# Shaping a nanobody against the quinol monooxygenase YgiN

The target is YgiN, a quinol monooxygenase from Cognatishimia, and the binder is a 121-residue nanobody.

Target sequence: MLIAHVEFRVQPEDRDAALSLLLQEAQKVRAMAGNQKFQAFLNPEQADTLEIVHEWDNEDGFATYLASENFAAIGAALGPKMTAPPVSKRFTATPLAQ

Starting nanobody: QVQLVESGGGLVQAGGSLRLSCAASGFIFNILALRWYRQAPGKEREWVAAIVWRSGETYYADSVKGRFTISRDNAKNTVYLQMNSLKPEDTAVYYCNVIADNDDGTYDEYWGQGTQVTVSA

Computed backbone of the complex, before any changes:
């Protein structure tokens, strides 16, 4: 499976609005083939910081998300609020427990 | 560093066709997706079409489905946008966009300079 952590920063006063935008878009992303998780989180220790945790069946699922209208819409809505480029870290993973 | 060069824009009558090209040059790590955007005067830039680099799967905005076709030539690192049945509302600057891996596990976005498409009635 593929796991992605996407961290991004906004002005602290924009963080709740950014979270609301992500929550509105999350159901569309979760409906995409191969999505296992798309969840937004706030960083309680950094008032300007959000993180999205992704889980996809494979790398092609994540690449399909990047090519999607859903990703373009999220970028259009959140891009003006971002104070720095997002940082995305990606991992291939195998679940340990059966 | 990645450089993107668009070409193929111009003036065309409604119902006509144009073929846009986007050539990527420079250091290219793993390309994840290539996307086409457009921006009409006084409007926000809008997503038009995309191709997943590895799989070749293509996606289109509803406004262009059935009229536009994205394709690629991996040997030339070039992507094409075939635009058929053009309408005056297709008038815009068209931009190529690449999402590519960095060598540190992050990714970057790259934008071209744009090419003007003008569709006359």
């Amino acid at each position: 499976m593929l796991i992605a952590h996407v961290e991004f920063r906004v002005q602290p006063e924009d963080r709740d609005a950014a979270l609301s935008l992500l929550l509105q878009e999350a159901q569309k992303v979760r409906a995409m083939a191969g999505n296992q998780k798309f969840q937004a989180f706030l960083n309680p220790e950094q008032a300007d910081t959000l993180e999205i945790v992704h889980e996809w069946d494979n790398e092609d699922g994540f690449a399909t998300y990047l090519a999607s209208e859903n990703f373009a819409a999220i970028g259009a809505a959140l891009g003006p609020k971002m104070t720095a480029p997002p940082v995305s870290k990606r991992f291939t993973a195998t679940p340990l427990a059966q | 560093q990645v450089q993107l060069v668009e070409s193929g824009g111009g003036l065309v009558q409604a119902g006509g066709s144009l073929r846009l090209s986007c050539a990527a040059s420079g250091f290219i790590f793993n390309i994840l997706a290539l996307r086409w955007y457009r921006q009409a005067p006084g409007k926000e830039r809008e997503w038009v079409a995309a191709i997943v680099w590895r799989s070749g799967e293509t996606y289109y905005a509803d406004s262009v489905k059935g009229r536009f076709t994205i394709s690629r030539d991996n040997a030339k690192n070039t992507v094409y946008l075939q635009m058929n049945s053009l309408k005056p509302e297709d008038t815009a600057v068209y931009y190529c966009n690449v999402i590519a891996d960095n060598d540190d596990g992050t990714y970057d976005e790259y934008w071209g300079q744009g090419t003007q498409v003008t569709v006359s009635a």

The site spans a helical stretch of the target, from Asp60 to Ala72, and nearby strand residues including Ser88, Lys89 and Arg90. Nanobody numbering is sequential rather than by an antibody scheme. All structures and binding outcomes here are computed, not measured.

Each variant is compared with the working design, the best so far, which changes only where stated.

## 1. R35F and T106D

This pair is predicted to be severely damaging. Originally, Arg35 in CDR1 lies against target Phe71, and Thr106 in CDR3 makes a backbone hydrogen bond to target Arg90. The variant yields no reliable binding pose, so neither mutation can be singled out.

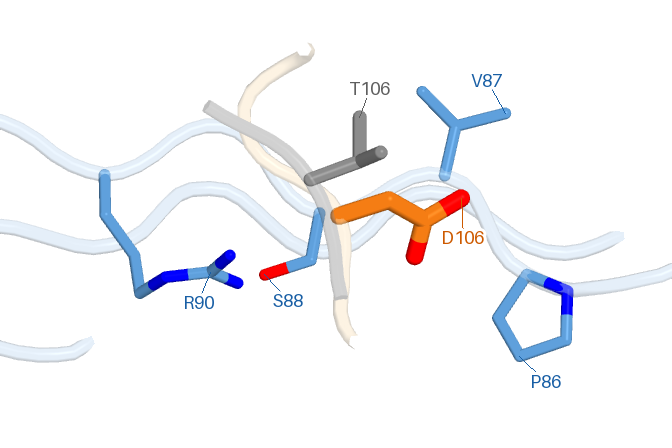
T106D near target Ser88 and Arg90, with the old side chain gray, the new one orange and target residues blue. These views use one predicted model apiece and draw its polar contacts as dashes; the description keeps to bonds found in a majority of the models.

## 2. I99V and G105D

These CDR3 mutations are computed to be highly unfavorable. Ile99 covers target Leu66 and Phe71, whereas the shorter valine only grazes Leu66. Asp105 trades glycine's bond to target Arg90 for backbone pairing with Ser88 and contact with Lys89, and the binder's Thr106 also loses Arg90. New hydrogen bonds elsewhere apparently cannot compensate.

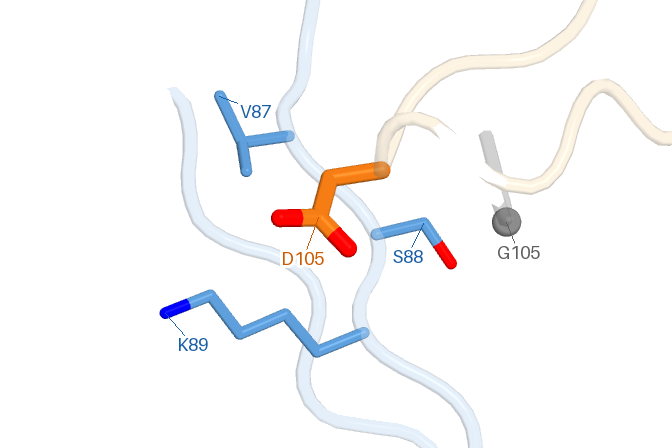
G105D near target Val87, Ser88 and Lys89, with the old binder laid onto the new pose.

## 3. L32I and T106D

Together, L32I and T106D are predicted to strengthen binding. In CDR1, Ile32 keeps leucine's contact with target Leu66 and adds Ala63. Asp106 retains the backbone bond to target Arg90, while also packing against Ser88 and hydrogen bonding to its backbone. Both enter the working design. T106D is thus acceptable in this company, which casts suspicion on R35F in variant 1.

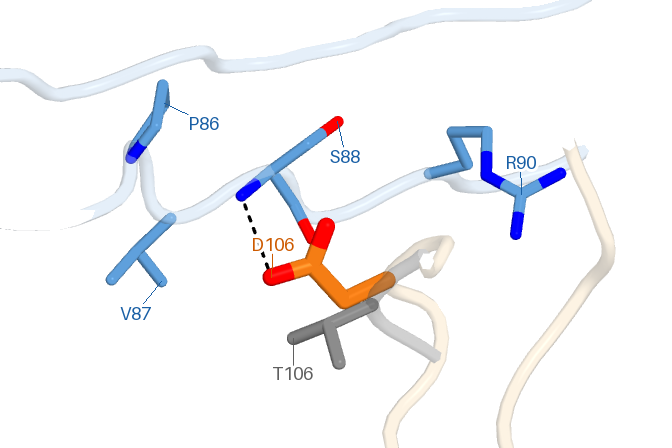
T106D beside target Pro86, Val87, Ser88 and Arg90.

## 4. G105S and E109G

This CDR3 pair is predicted to be tolerated, without net gain. Ser105 gives up glycine's backbone bonds to target Arg90, and Gly109 removes a marginal contact with Phe71. The binder's Tyr107 newly reaches target Val6 and Pro86, perhaps offsetting the losses.

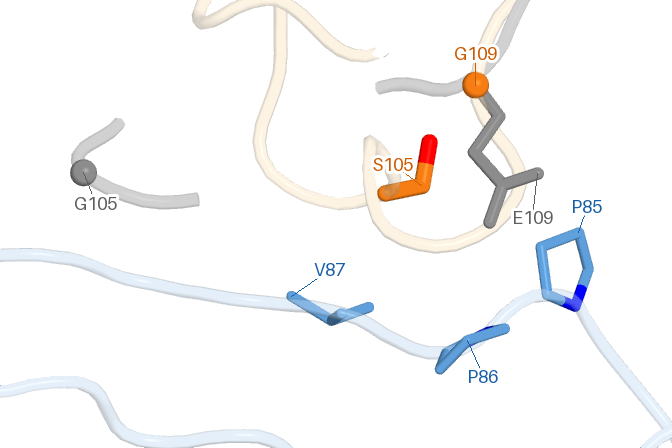
G105S and E109G with target Pro85, Pro86 and Val87, the old binder laid onto the new pose.

## 5. A50L, D106N and Y107W

The combination is predicted to weaken binding sharply, and no dependable pose emerges. In the working design, Ala50 of CDR2 meets target Ala67, Asp106 bonds to the strand, and Tyr107 rests against target Phe62, Leu66, Phe71 and Ser88. Enlarging two packed side chains may overcrowd the interface.

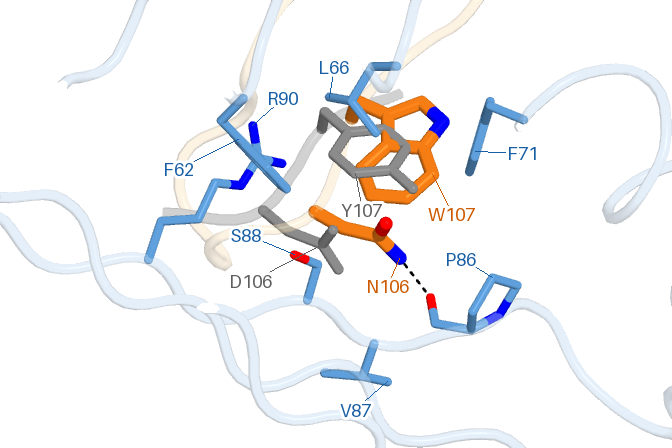
D106N and Y107W with target Phe62, Leu66, Phe71, Ser88 and Arg90.

## 6. A50G, V52I and Y107I

These three are computed to be unfavorable. Gly50 lacks the methyl group that meets target Ala67, and Ile107 abandons tyrosine's hydrophobic partners, only brushing Ser88 and Arg90. Ile52 in CDR2 extends valine's contact with target Ala63 to Thr64, but the lost packing seems to count for more.

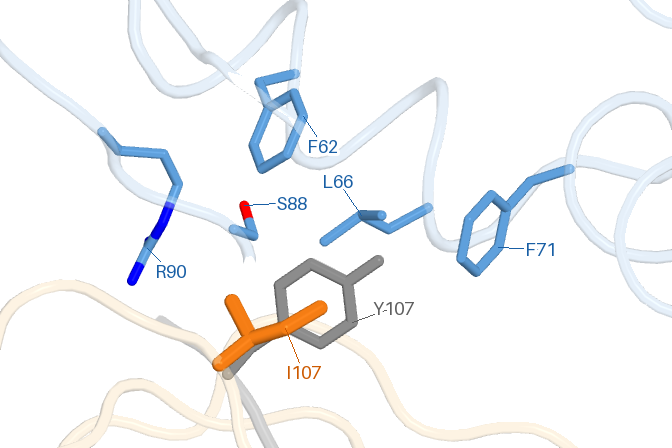
Y107I with target Phe62, Leu66, Phe71, Ser88 and Arg90.

## 7. S55T, D104E and E109M

This set is predicted to be advantageous. Thr55 in CDR2 reaches target Asp60, where serine had no lasting contact. Met109 settles against target Phe71, which glutamate scarcely met, and a flexible nonpolar chain plausibly suits that ring better than a carboxylate. Position 104 holds no persistent contact before or after. All three are carried forward.

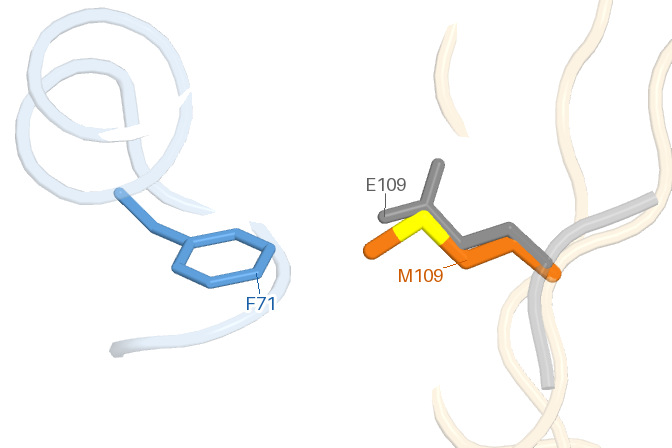
E109M beside target Phe71.

## 8. T55Y, I99T and G105A

The trio is predicted to be very damaging, with no credible complex. It alters Thr55 against target Asp60, Ile99 against Leu66, and Gly105, whose backbone bonds to Arg90. As in variant 2, shortening Ile99 accompanies a large loss, although Gly105 changes in both.

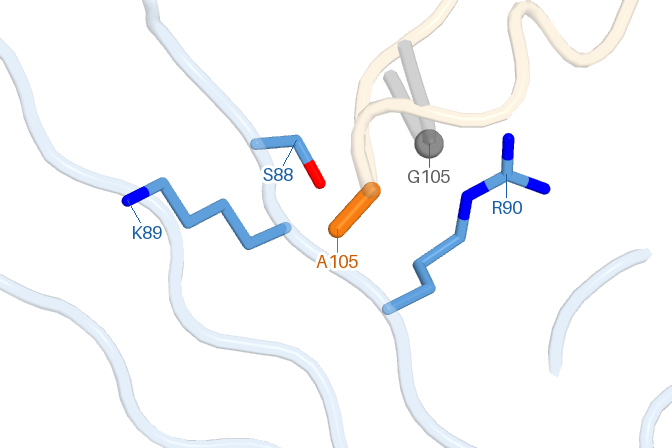
G105A near target Ser88, Lys89 and Arg90, with the variant laid onto the earlier design's pose.

## 9. Y59T, D101L and Y107F

These mutations are predicted to weaken binding. In CDR3, Leu101 cannot form aspartate's salt bridge with target Arg90, and the binder's Asp106 loses its strand bonds too. Thr59 in CDR2 gives up tyrosine's contact with target Thr64. Phe107 still covers target Phe62 and Leu66, exchanging Ser88 for Arg90, so the lost polar links are a plausible cause.

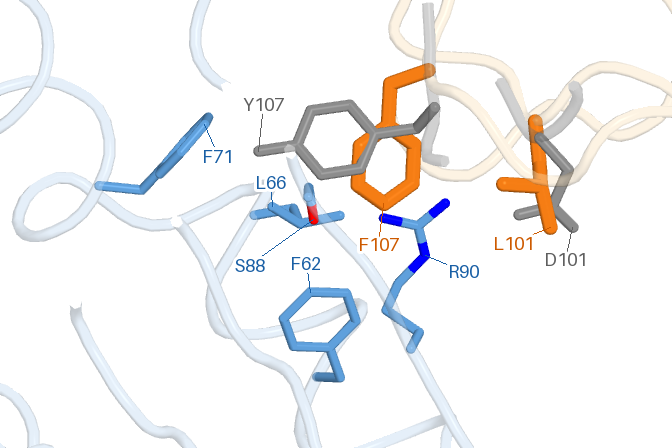
Y107F and D101L with target Phe62, Leu66, Phe71, Ser88 and Arg90.

## 10. A33I, R54Q and T55E

This variant is computed to be strongly unfavorable and has no trustworthy pose. Isoleucine adds bulk where Ala33 of CDR1 meets target Ala67. In CDR2, Gln54 removes arginine's salt bridge with target Asp60, while Glu55 replaces the threonine touching that same acid. Crowding and charge repulsion are both possible.

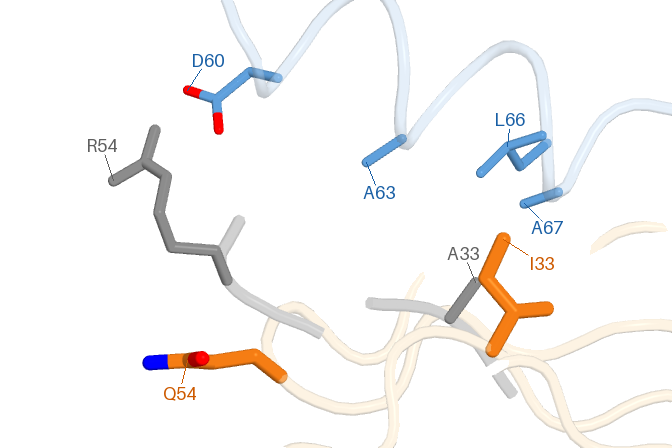
A33I and R54Q with target Asp60, Ala63, Leu66 and Ala67.

## 11. A33D and Y59S

The two are predicted to weaken binding greatly, leaving no convincing pose. Asp33 would put a charge against nonpolar target Ala67, probably at a high cost in desolvation. Ser59 removes the ring that lies on target Thr64.

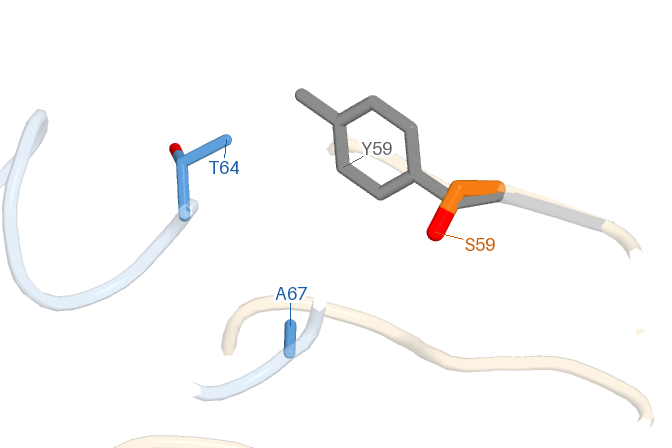
Y59S near target Thr64 and Ala67, with the variant laid onto the earlier design's pose.

## 12. A33V, L34M and D106G

These changes are predicted to be advantageous. Val33 spans target Leu66 and Ala67, where alanine meets only Ala67. Position 34 remains without a regular target contact. Gly106 sheds aspartate's contacts with target Ser88 but keeps the backbone bond to Arg90, and the binder's Tyr107 gains a backbone bond to Ser88. Fuller packing and a readjusted CDR3 may both contribute, and all three join the working design.

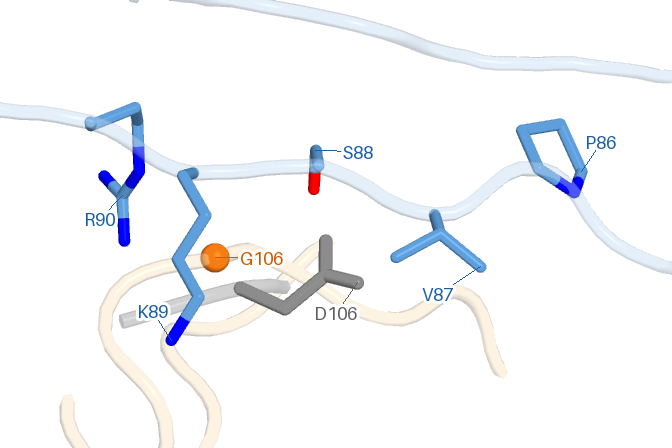
D106G beside target Pro86 through Arg90.

## 13. D101V and G105D

This pair is computed to be unfavorable. Val101 touches target Arg90 but cannot pair with its charge, and Asp105 loses glycine's backbone bond to the same residue. As in variant 9, nonpolar contact appears a poor substitute for the salt bridge.

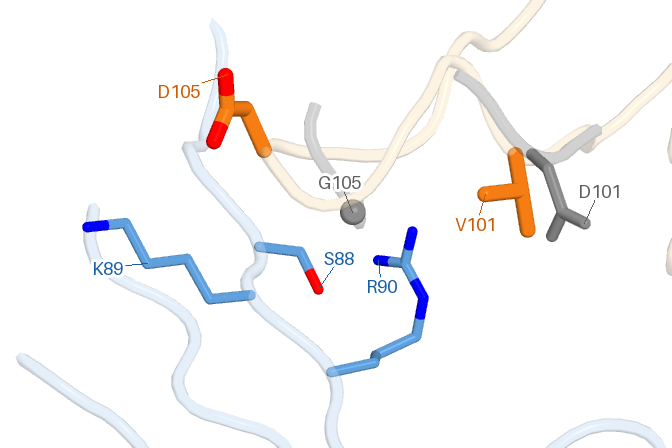
G105D and D101V with target Ser88, Lys89 and Arg90, the old binder laid onto the new pose.

## 14. I28T, R54S and Y107I

All three together are predicted to be tolerated, leaving binding about level. Position 28 in CDR1 stays clear of the target. Ser54 forfeits the salt bridge with target Asp60, which therefore seems dispensable. Ile107 loses target Phe62 but, unlike in variant 6, holds Leu66 and Arg90 and keeps a backbone bond to Ser88.

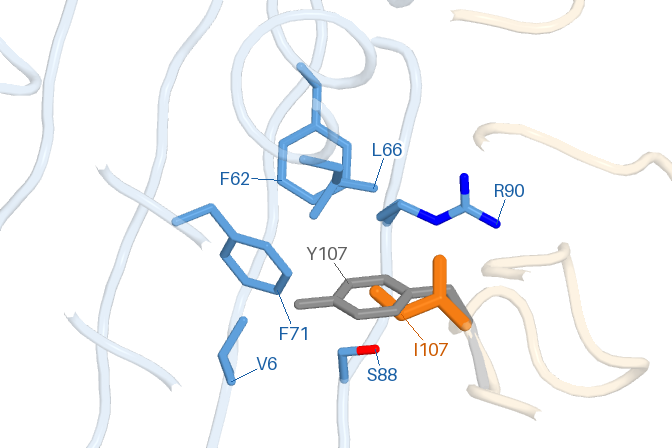
Y107I with target Phe62, Leu66, Ser88 and Arg90.

## 15. A50V, G105S and G106S

The set is predicted to be heavily damaging. Val50 still meets target Ala67, and both serines preserve the glycines' backbone bonds to Arg90. Ser106 gains a bond to target Ser88 as the binder's Tyr107 loses one. These modest contact changes do not explain so large a drop.

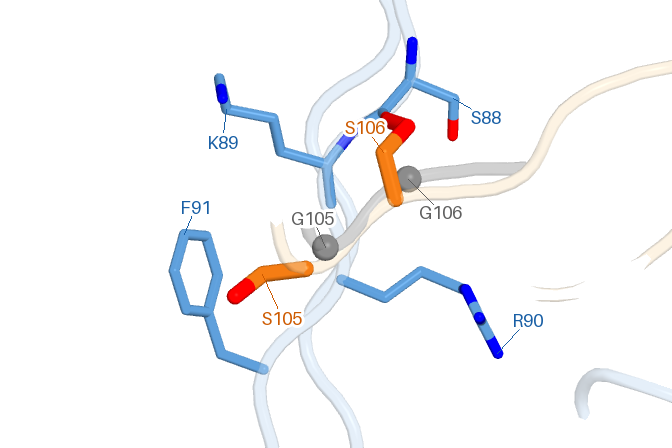
G106S and G105S beside target Ser88, Lys89, Arg90 and Phe91.

## 16. V33L, A50Y and G105R

This combination is computed to be deeply unfavorable, with no reliable pose. Val33 and Ala50 both adjoin target Ala67, where there may be too little room for leucine and tyrosine. Arg105 also puts a positive charge where glycine pairs with target Arg90.

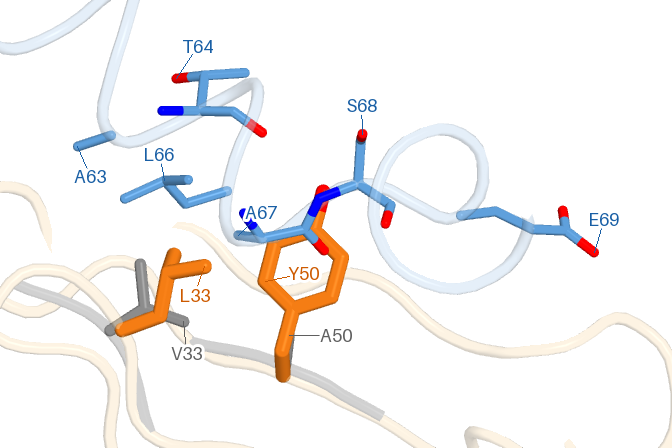
A50Y and V33L near target Ala63, Leu66 and Ala67, with the variant laid onto the earlier design's pose.

## 17. Y59F and Y107G

This pair is predicted to be tolerated, with essentially unchanged binding. Phe59 keeps tyrosine's contacts with target Thr64 and Ala67, suggesting that the hydroxyl is unnecessary. Gly107 surrenders extensive packing, including target Phe62 and Leu66. New hydrogen bonds, from binder Glu57 to target Thr64 and binder Ala100 to target Arg90, may compensate.

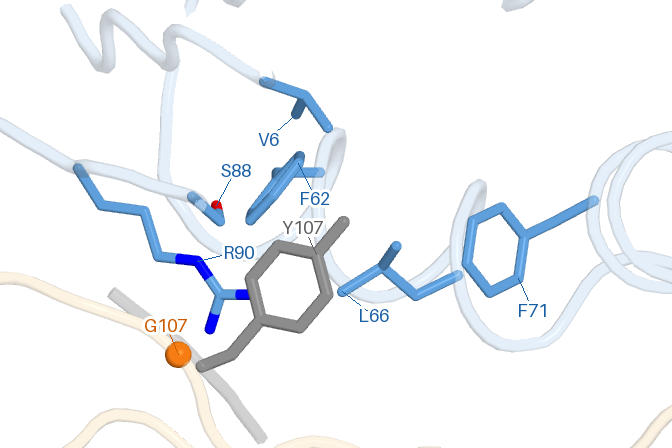
Y107G with target Phe62, Leu66, Ser88 and Arg90.

## 18. I32F, V52M and E104I

These mutations are predicted to weaken binding drastically, and no dependable complex results. Ile32 and Val52 both sit against target Ala63, so larger replacements may crowd the helix. Ile104 replaces a glutamate that by now makes a backbone bond to target Lys89.

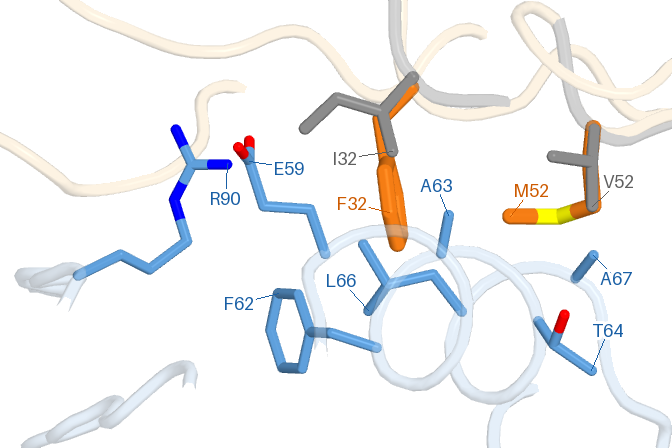
I32F and V52M near target Ala63, Thr64 and Leu66, with the variant laid onto the earlier design's pose.

## What the target asks of a binder

The best design is variant 12, carrying L32I, A33V, L34M, S55T, D104E, T106G and E109M. It is predicted to bind far better than the start, with a confidently modelled interface.

Final nanobody: QVQLVESGGGLVQAGGSLRLSCAASGFIFNIIVMRWYRQAPGKEREWVAAIVWRTGETYYADSVKGRFTISRDNAKNTVYLQMNSLKPEDTAVYYCNVIADNDEGGYDMYWGQGTQVTVSA

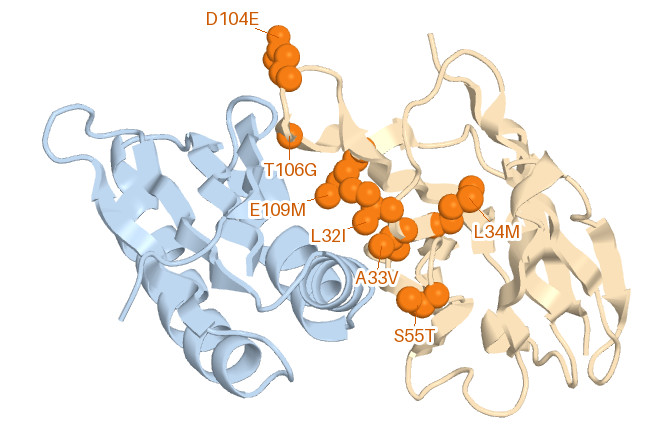
The whole final complex, with the target pale blue, the binder pale orange and side chains that differ from the start as orange spheres.

Because mutations come in groups, individual preferences remain inferences. Against the target's Ala63, Leu66 and Ala67, the predictions favor compact nonpolar binder residues: Ile32, Val33, Ala50 and Val52. Target Phe71 is covered by the binder's Ile99, Met109 and Arg35, while framework Trp47 meets target Glu69 and Ala72. An aromatic ring at binder position 59 suits target Thr64.

Along the strand, the predictions favor the binder's Asp101 paired with target Arg90, and backbone hydrogen bonds from binder residues 104 to 107, with glycines at 105 and 106. Binder Tyr107 and Arg54 make clear contacts, yet each can be replaced without predicted loss in some combinations.

The changes to avoid, on these predictions, are added bulk at binder positions 32, 33, 50 and 52, a charge at 33, a small residue at 59, a shorter one at 99, and loss of the acid at 101.